# Mutating a minibinder against a viral metagenome lipocalin

The starting design is a 72-residue minibinder with three helices. It sits against a lipocalin/cytosolic fatty-acid binding domain-containing protein from a viral metagenome. No experimental measurements are involved: every structure and every effect on binding is a computational prediction.

Target sequence: MNLVKALYFLFATATAFGPATVPELDVEKYTGRWYQVLGAPTNEIFQGYGTCLTADYGILSNGSVSVVNSQLDKNGNLEQIEGHAYYKNASDPGKLTVYLQGTPFDGPYWVVKLGEVKNDQYQYSIITVPSQISLWVIARDVQDFYNEYAKSVTSYLDSQKYHYETIVQDANCKYAPVL

Starting binder: VVKLKFKLPDLSDPKGRREFLDKHRDRINKHFPDIDLDALTEEEAAELIDLFKQMLPGPFEIFEAMKKFREE

Binder helix 1 lies along the target's Pro41–Phe46 stretch, while helix 2 runs from the target's N-terminal helix toward Phe105. The loop after helix 2 sets binder Pro59 and Phe60 against the target's strands, and helix 3 continues past target Ile81 and Leu100. Each round compares one mutation with the reference, the best design so far.

## Round 1: F60Y

F60Y makes the design less likely to bind, by the model. Binder Phe60 rests against target Trp34, Tyr35, Gln36, Leu53, Thr54, Ala55 and Ile138. Tyr60 leaves this site for target Gly48, and the binder shifts. The site may have neither room nor a hydrogen-bond partner for the added hydroxyl.

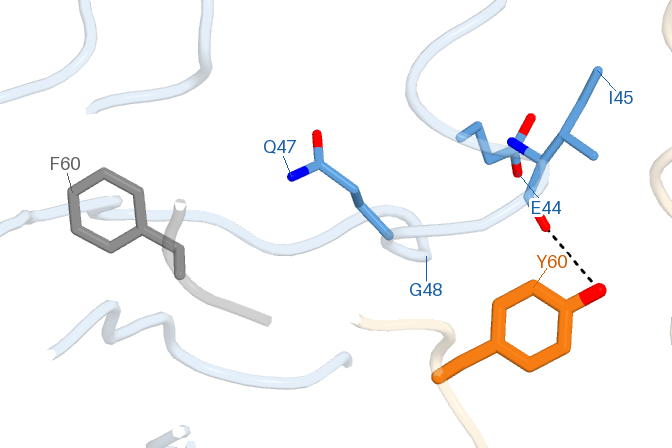
F60Y near target Glu44, Ile45, Gln47 and Gly48, with the earlier binder overlaid on the variant (old side chain gray, new one orange, target residues blue). Dashes in these pictures mark polar contacts in a single prediction; a bond that most other predictions lack is treated as absent in the text.

## Round 2: E44Q

With E44Q, the predicted likelihood of binding stays about the same. Binder Glu44, in helix 2, touches and hydrogen-bonds to target Asn2, whereas Gln44 only grazes target Leu3. Both the charge and this peripheral bond appear dispensable. The starting design remains the reference.

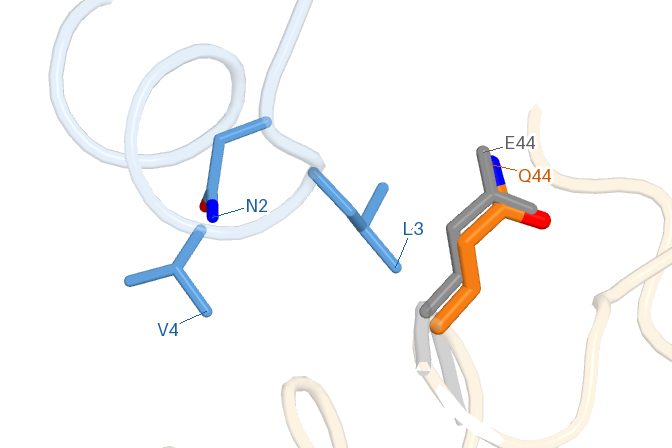
E44Q beside target Asn2, Leu3 and Val4.

## Round 3: F20Y

The model finds F20Y less likely to bind. Either ring at this helix 1 position meets target Phe46, though binder Ile35 loses target Leu7 in the variant. The contacts explain little here; a hydroxyl may simply be costly in greasy surroundings.

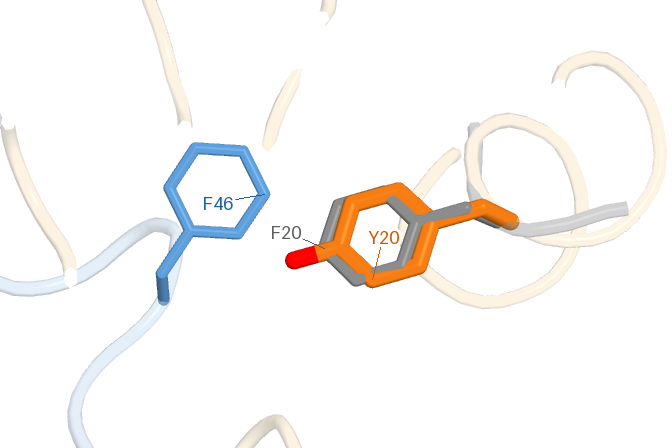
F20Y next to target Phe46.

## Round 4: E64Q

E64Q is about as likely to bind as the reference, by the model, and is not kept. Binder Glu64, in helix 3, touches target Gly48 and lies near the like-charged target Glu79. Gln64 removes that charge and adds contact with target Gln47, but binder Ile62 loses target Glu79 and Gln80. Either the repulsion is minor or the changes cancel.

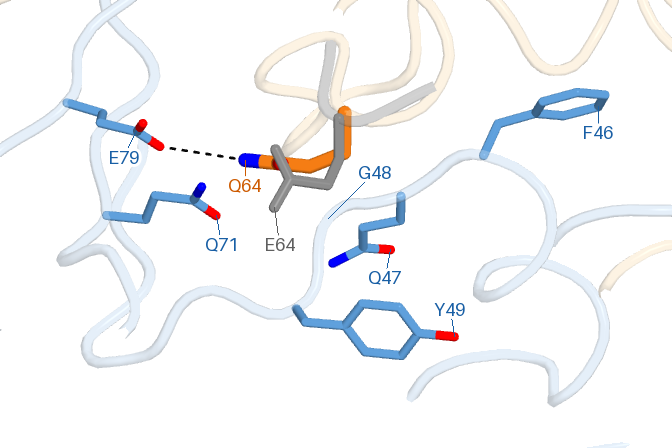
E64Q with target Phe46, Gln47, Gly48, Tyr49, Gln71 and Glu79.

## Round 5: P57S

P57S makes the design more likely to bind, by the model. At the end of helix 2, binder Pro57 lies against target Val98, Leu100, Phe105, Asp106 and Gly107. Ser57 retains only Val98 and Gly107, but hydrogen-bonds to the Gly107 backbone. Unlike proline, serine can donate hydrogen bonds, and its more flexible backbone may also help the next loop settle. P57S becomes the reference.

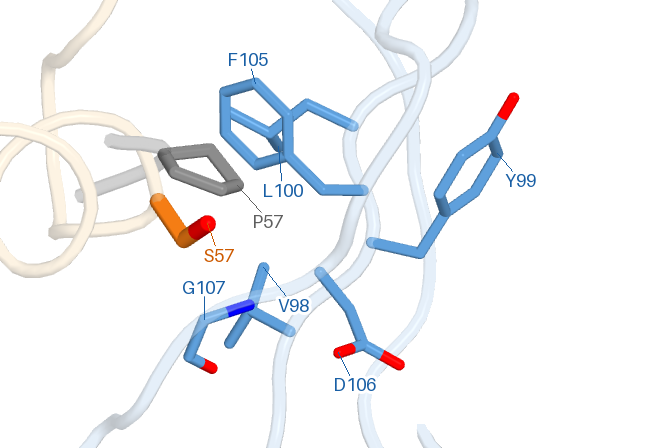
P57S with target Val98, Tyr99, Leu100, Phe105, Asp106 and Gly107.

## Round 6: F60L

Under F60L, the model judges binding less likely. Binder Leu60 stays in the phenylalanine's site, touching target Gln36, Leu53, Thr54 and Ala55, but falls short of Tyr35 and Ile138. Hydrophobicity alone seems insufficient without the reach of the flat ring.

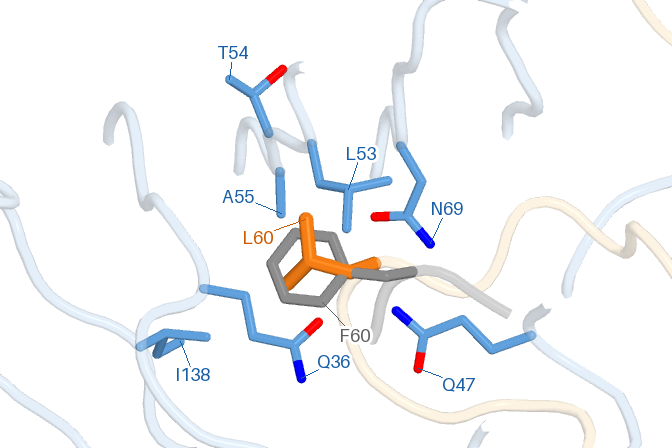
F60L among target Gln36, Gln47, Leu53, Thr54, Ala55, Asn69 and Ile138.

## Round 7: F63L

F63L leaves the modelled chance of binding essentially unchanged. In this reference, binder Phe63 of helix 3 touches only target Ile81. Leu63 holds that contact and adds target Leu100 and Thr103, while the binder's N-terminus loses target Leu78. An aliphatic side chain evidently serves about as well here, and Phe63 stays.

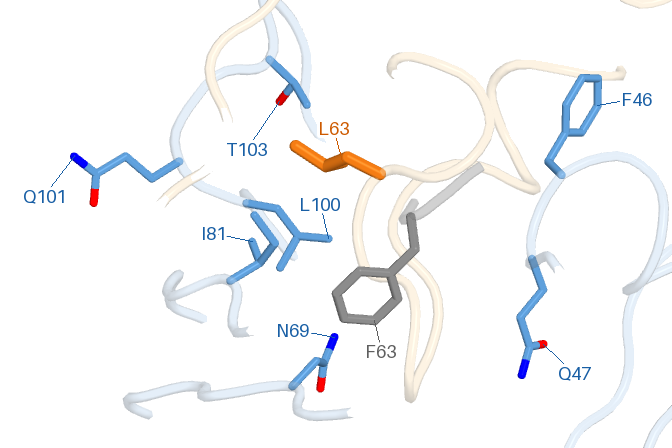
F63L with target Phe46, Gln47, Asn69, Ile81, Leu100, Gln101 and Thr103.

## Round 8: F60K

By the model, F60K is far less likely to bind. The binder adopts a different pose, with Lys60 against target Ser131, away from the strands that held the ring. Burying a charge there is probably too costly. Together with tyrosine and leucine, this suggests a site selective for both shape and nonpolar character.

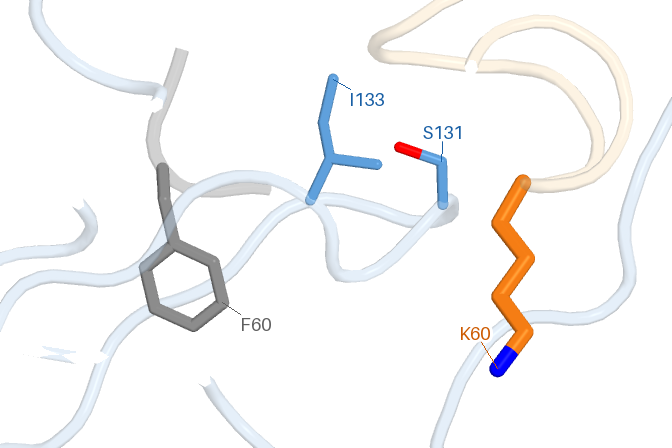
F60K near target Ser131 and Ile133, with the earlier binder overlaid on the variant.

## Round 9: V1D

V1D makes no real difference to how likely the model finds binding. Binder Val1 touches target Leu78 and Gln80, while Asp1 has no lasting contact. Binder Val2 takes over both partners, though it loses its backbone hydrogen bond to Leu78. The terminus seems free to rearrange, and the mutation is not carried forward.

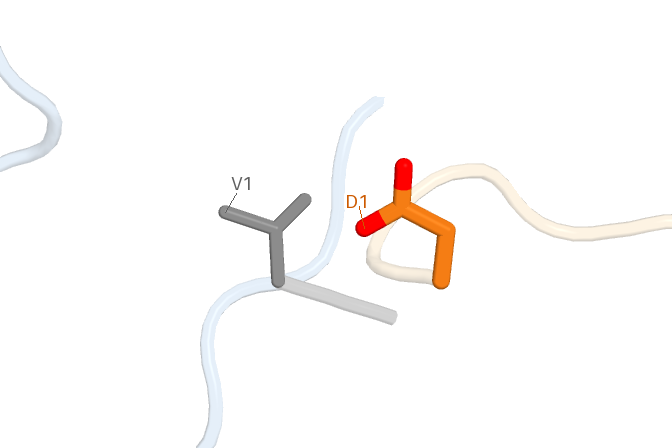
V1D with the earlier binder overlaid on the variant, and no target residue near enough to draw.

## Round 10: P59W

The P59W variant is less likely to bind, according to the model. Binder Pro59 nestles against target Tyr109 and Trp136, and its backbone hydrogen-bonds to Trp136. Trp59 moves to target Phe46 and Phe105, the pose shifts, and the binder's N-terminus lets go of target Leu78 and Gln80. The indole probably cannot fit where the compact proline does.

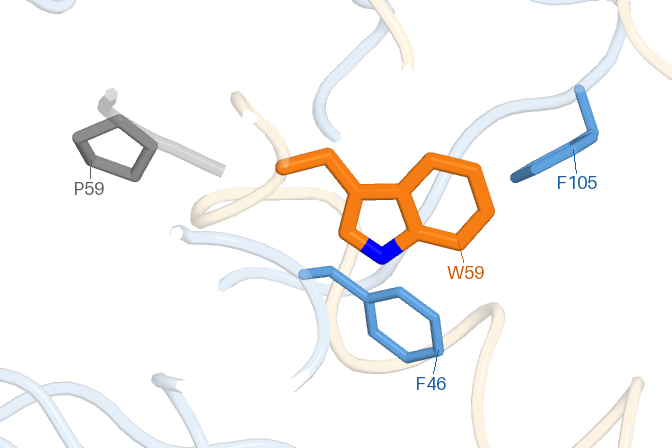
P59W beside target Phe46 and Phe105, with the earlier binder overlaid on the variant.

## Round 11: P59K

P59K makes binding far less likely, by the model. The variant cannot be placed with confidence, so no new contacts can be described. A long, charged lysine is plausibly a poor match for target Tyr109 and Trp136, and it also removes proline's restraint on the binder loop.

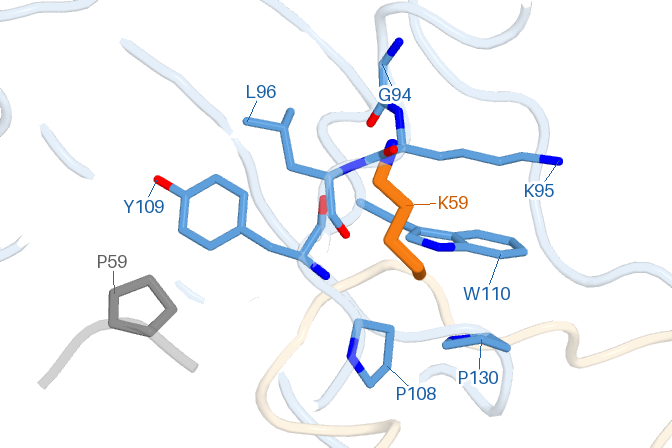
P59K overlaid on the earlier design's pose, with target Gly94, Lys95, Leu96, Pro108, Tyr109, Trp110 and Pro130.

## Round 12: E64R

With E64R, the model rates the design less likely to bind. Binder Arg64 keeps the glutamate's contact with target Gly48 and its backbone hydrogen bond to target Phe46. Elsewhere, binder Arg27 trades a backbone hydrogen bond to target Glu44 for a salt bridge, and binder Pro59 loses its bond to target Trp136. Since glutamine was tolerated, arginine's bulk or positive charge is a likelier cause than loss of the acid, but the local contacts do not settle it.

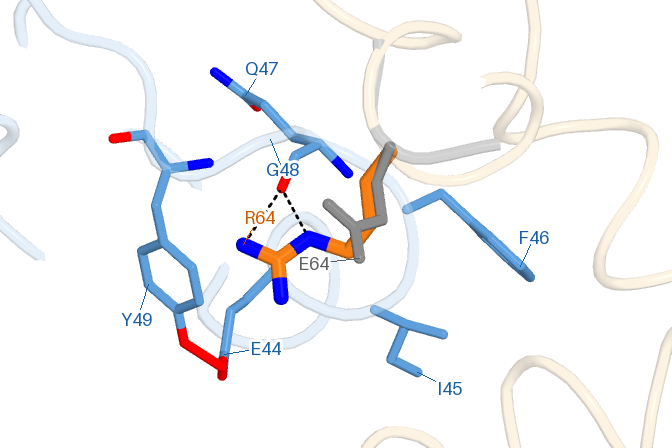
E64R along target Glu44, Ile45, Phe46, Gln47, Gly48 and Tyr49.

## Round 13: P59F

For P59F, the model's verdict is far less likely to bind. No reliable pose emerges to replace the fit of binder Pro59 against target Tyr109 and Trp136. Aromatic neighbors are thus no guarantee that an aromatic residue will suit. All three replacements are larger and free the backbone, so size, rigidity or both may matter.

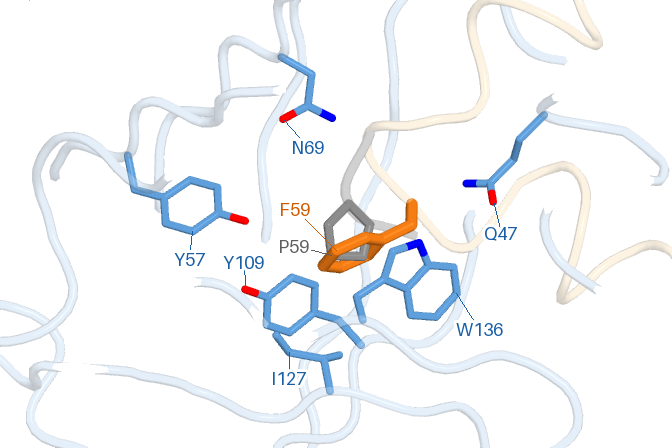
P59F with target Gln47, Tyr57, Asn69, Tyr109, Ile127 and Trp136.

## Round 14: E61G

The model finds E61G more likely to bind. At the start of helix 3, binder Glu61 touches target Phe46 and hydrogen-bonds to the target Gln47 backbone; Gly61 merely brushes both. Binder Phe60 gains Gln47, and binder Ser57 moves its hydrogen bond from target Gly107 to Pro108. Binder Phe63 now spreads across target Asn69, Ser70, Gln71, Glu79, Gln80 and Ile81. Glycine's small size and backbone freedom may let its neighbors seat better. P57S+E61G becomes the reference.

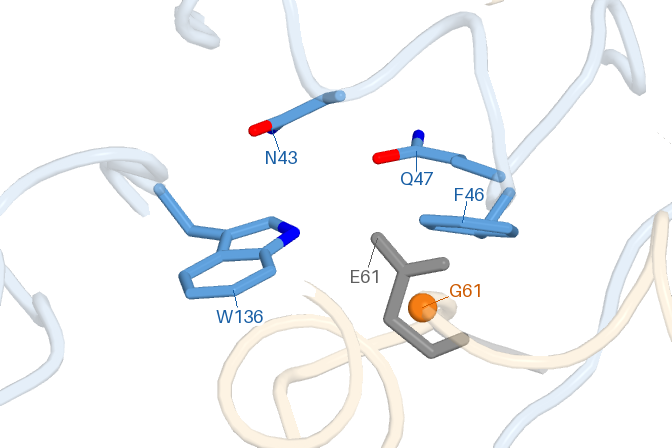
E61G with target Asn43, Phe46, Gln47 and Trp136.

## Round 15: F63P

F63P leaves the design far less likely to bind, by the model. Of the broad patch that binder Phe63 now covers, Pro63 keeps only target Ile81, and the backbone hydrogen bond to target Phe46 disappears. Binder Leu4, Phe6 and Leu8 also lose contacts. Leucine was tolerated in the earlier reference, so proline's missing amide hydrogen and strain on the helix may matter alongside the lost ring.

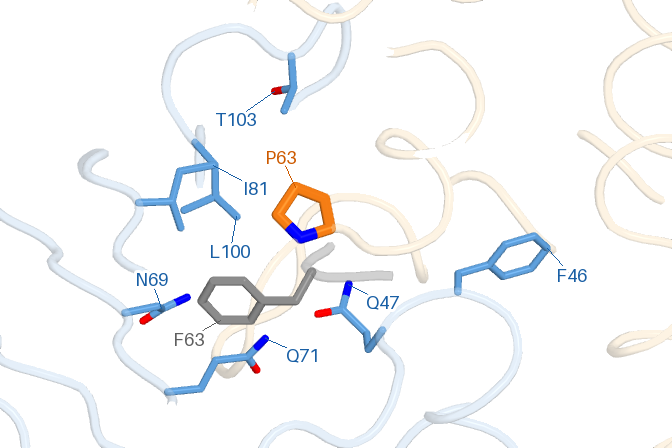
F63P among target Phe46, Gln47, Asn69, Gln71, Ile81, Leu100 and Thr103.

## Round 16: A65W

By the model, binding becomes far less likely with A65W. Binder Ala65, in helix 3, only just reaches target Phe46. Trp65 presses on target Phe46, Thr103 and Pro104 and forms a backbone hydrogen bond with Phe46. However, binder Leu4 loses target Glu79, and binder Phe6 loses target Ile81 and Gly102. The large ring may win its contacts by displacing the binder's N-terminal segment.

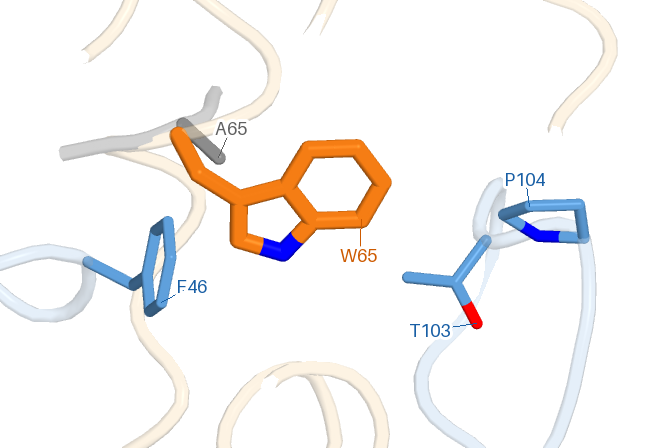
A65W against target Phe46, Thr103 and Pro104.

## Round 17: L51V

The L51V variant is neither clearly more nor less likely to bind, by the model. Binder Leu51, in helix 2, touches target Leu7, Tyr8 and Ile133, and the shorter Val51 gives up Leu7. This patch appears to tolerate a smaller hydrophobe. Leu51 stays.

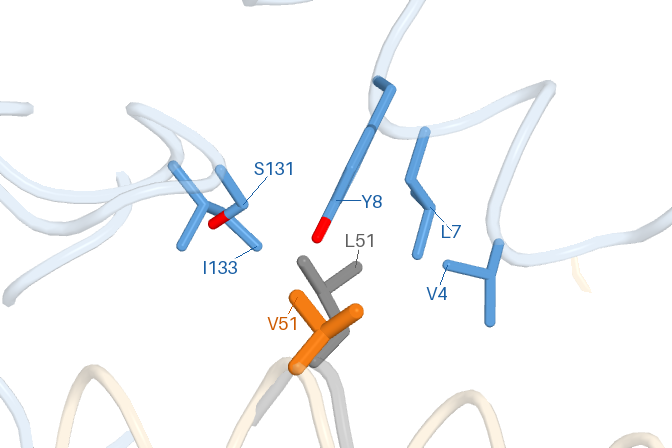
L51V with target Val4, Leu7, Tyr8, Ser131 and Ile133.

## The resulting design

The best design overall is P57S+E61G. By the model, it is far more likely to bind than the starting design, and its interface is predicted with confidence.

Final binder: VVKLKFKLPDLSDPKGRREFLDKHRDRINKHFPDIDLDALTEEEAAELIDLFKQMLSGPFGIFEAMKKFREE

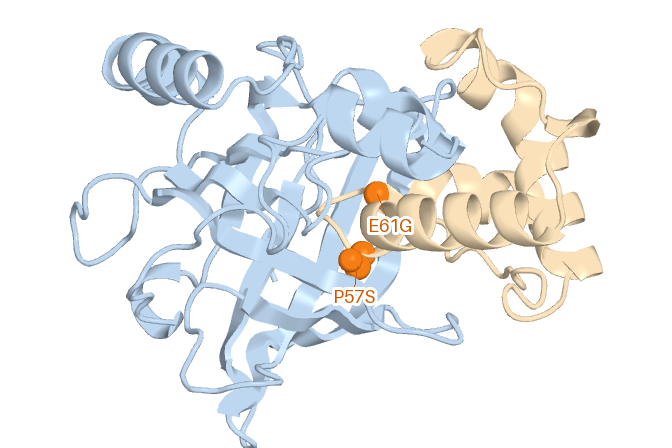
The whole final complex, with the target pale blue, the binder pale orange and the side chains that differ from the start as orange spheres.

## What this target wants from a binder

The predictions favor keeping binder Pro59 and Phe60: a compact, rigid ring against target Tyr109 and Trp136, then an unsubstituted aromatic ring against target Gln36 and Leu53–Ala55. Around this pair they favor small residues, with a hydrogen-bonding serine at 57 and glycine at 61. Position 63 suits a sizeable hydrophobe near target Ile81, although leucine was tried only before Gly61 was introduced.

Target Phe46 is a hub in the modelled interface, surrounded by binder Phe20, His24, Phe52, Met55 and Leu56 and bonded to the backbone of helix 3. Binder Arg27 and His31 supply polar contacts to target Glu44, as binder Gln54 does to target Ser131. Among these side chains, only Phe20 was varied. Binder positions 1, 44 and 51 tolerate the substitutions tried, and 64 accepts glutamine.

The predictions disfavor tyrosine at 20 or 60, leucine at 60, lysine at 59 or 60, aromatics at 59, proline at 63, arginine at 64 and tryptophan at 65. Small residues that seem to let their neighbors fit do better here than large ones that add contacts of their own.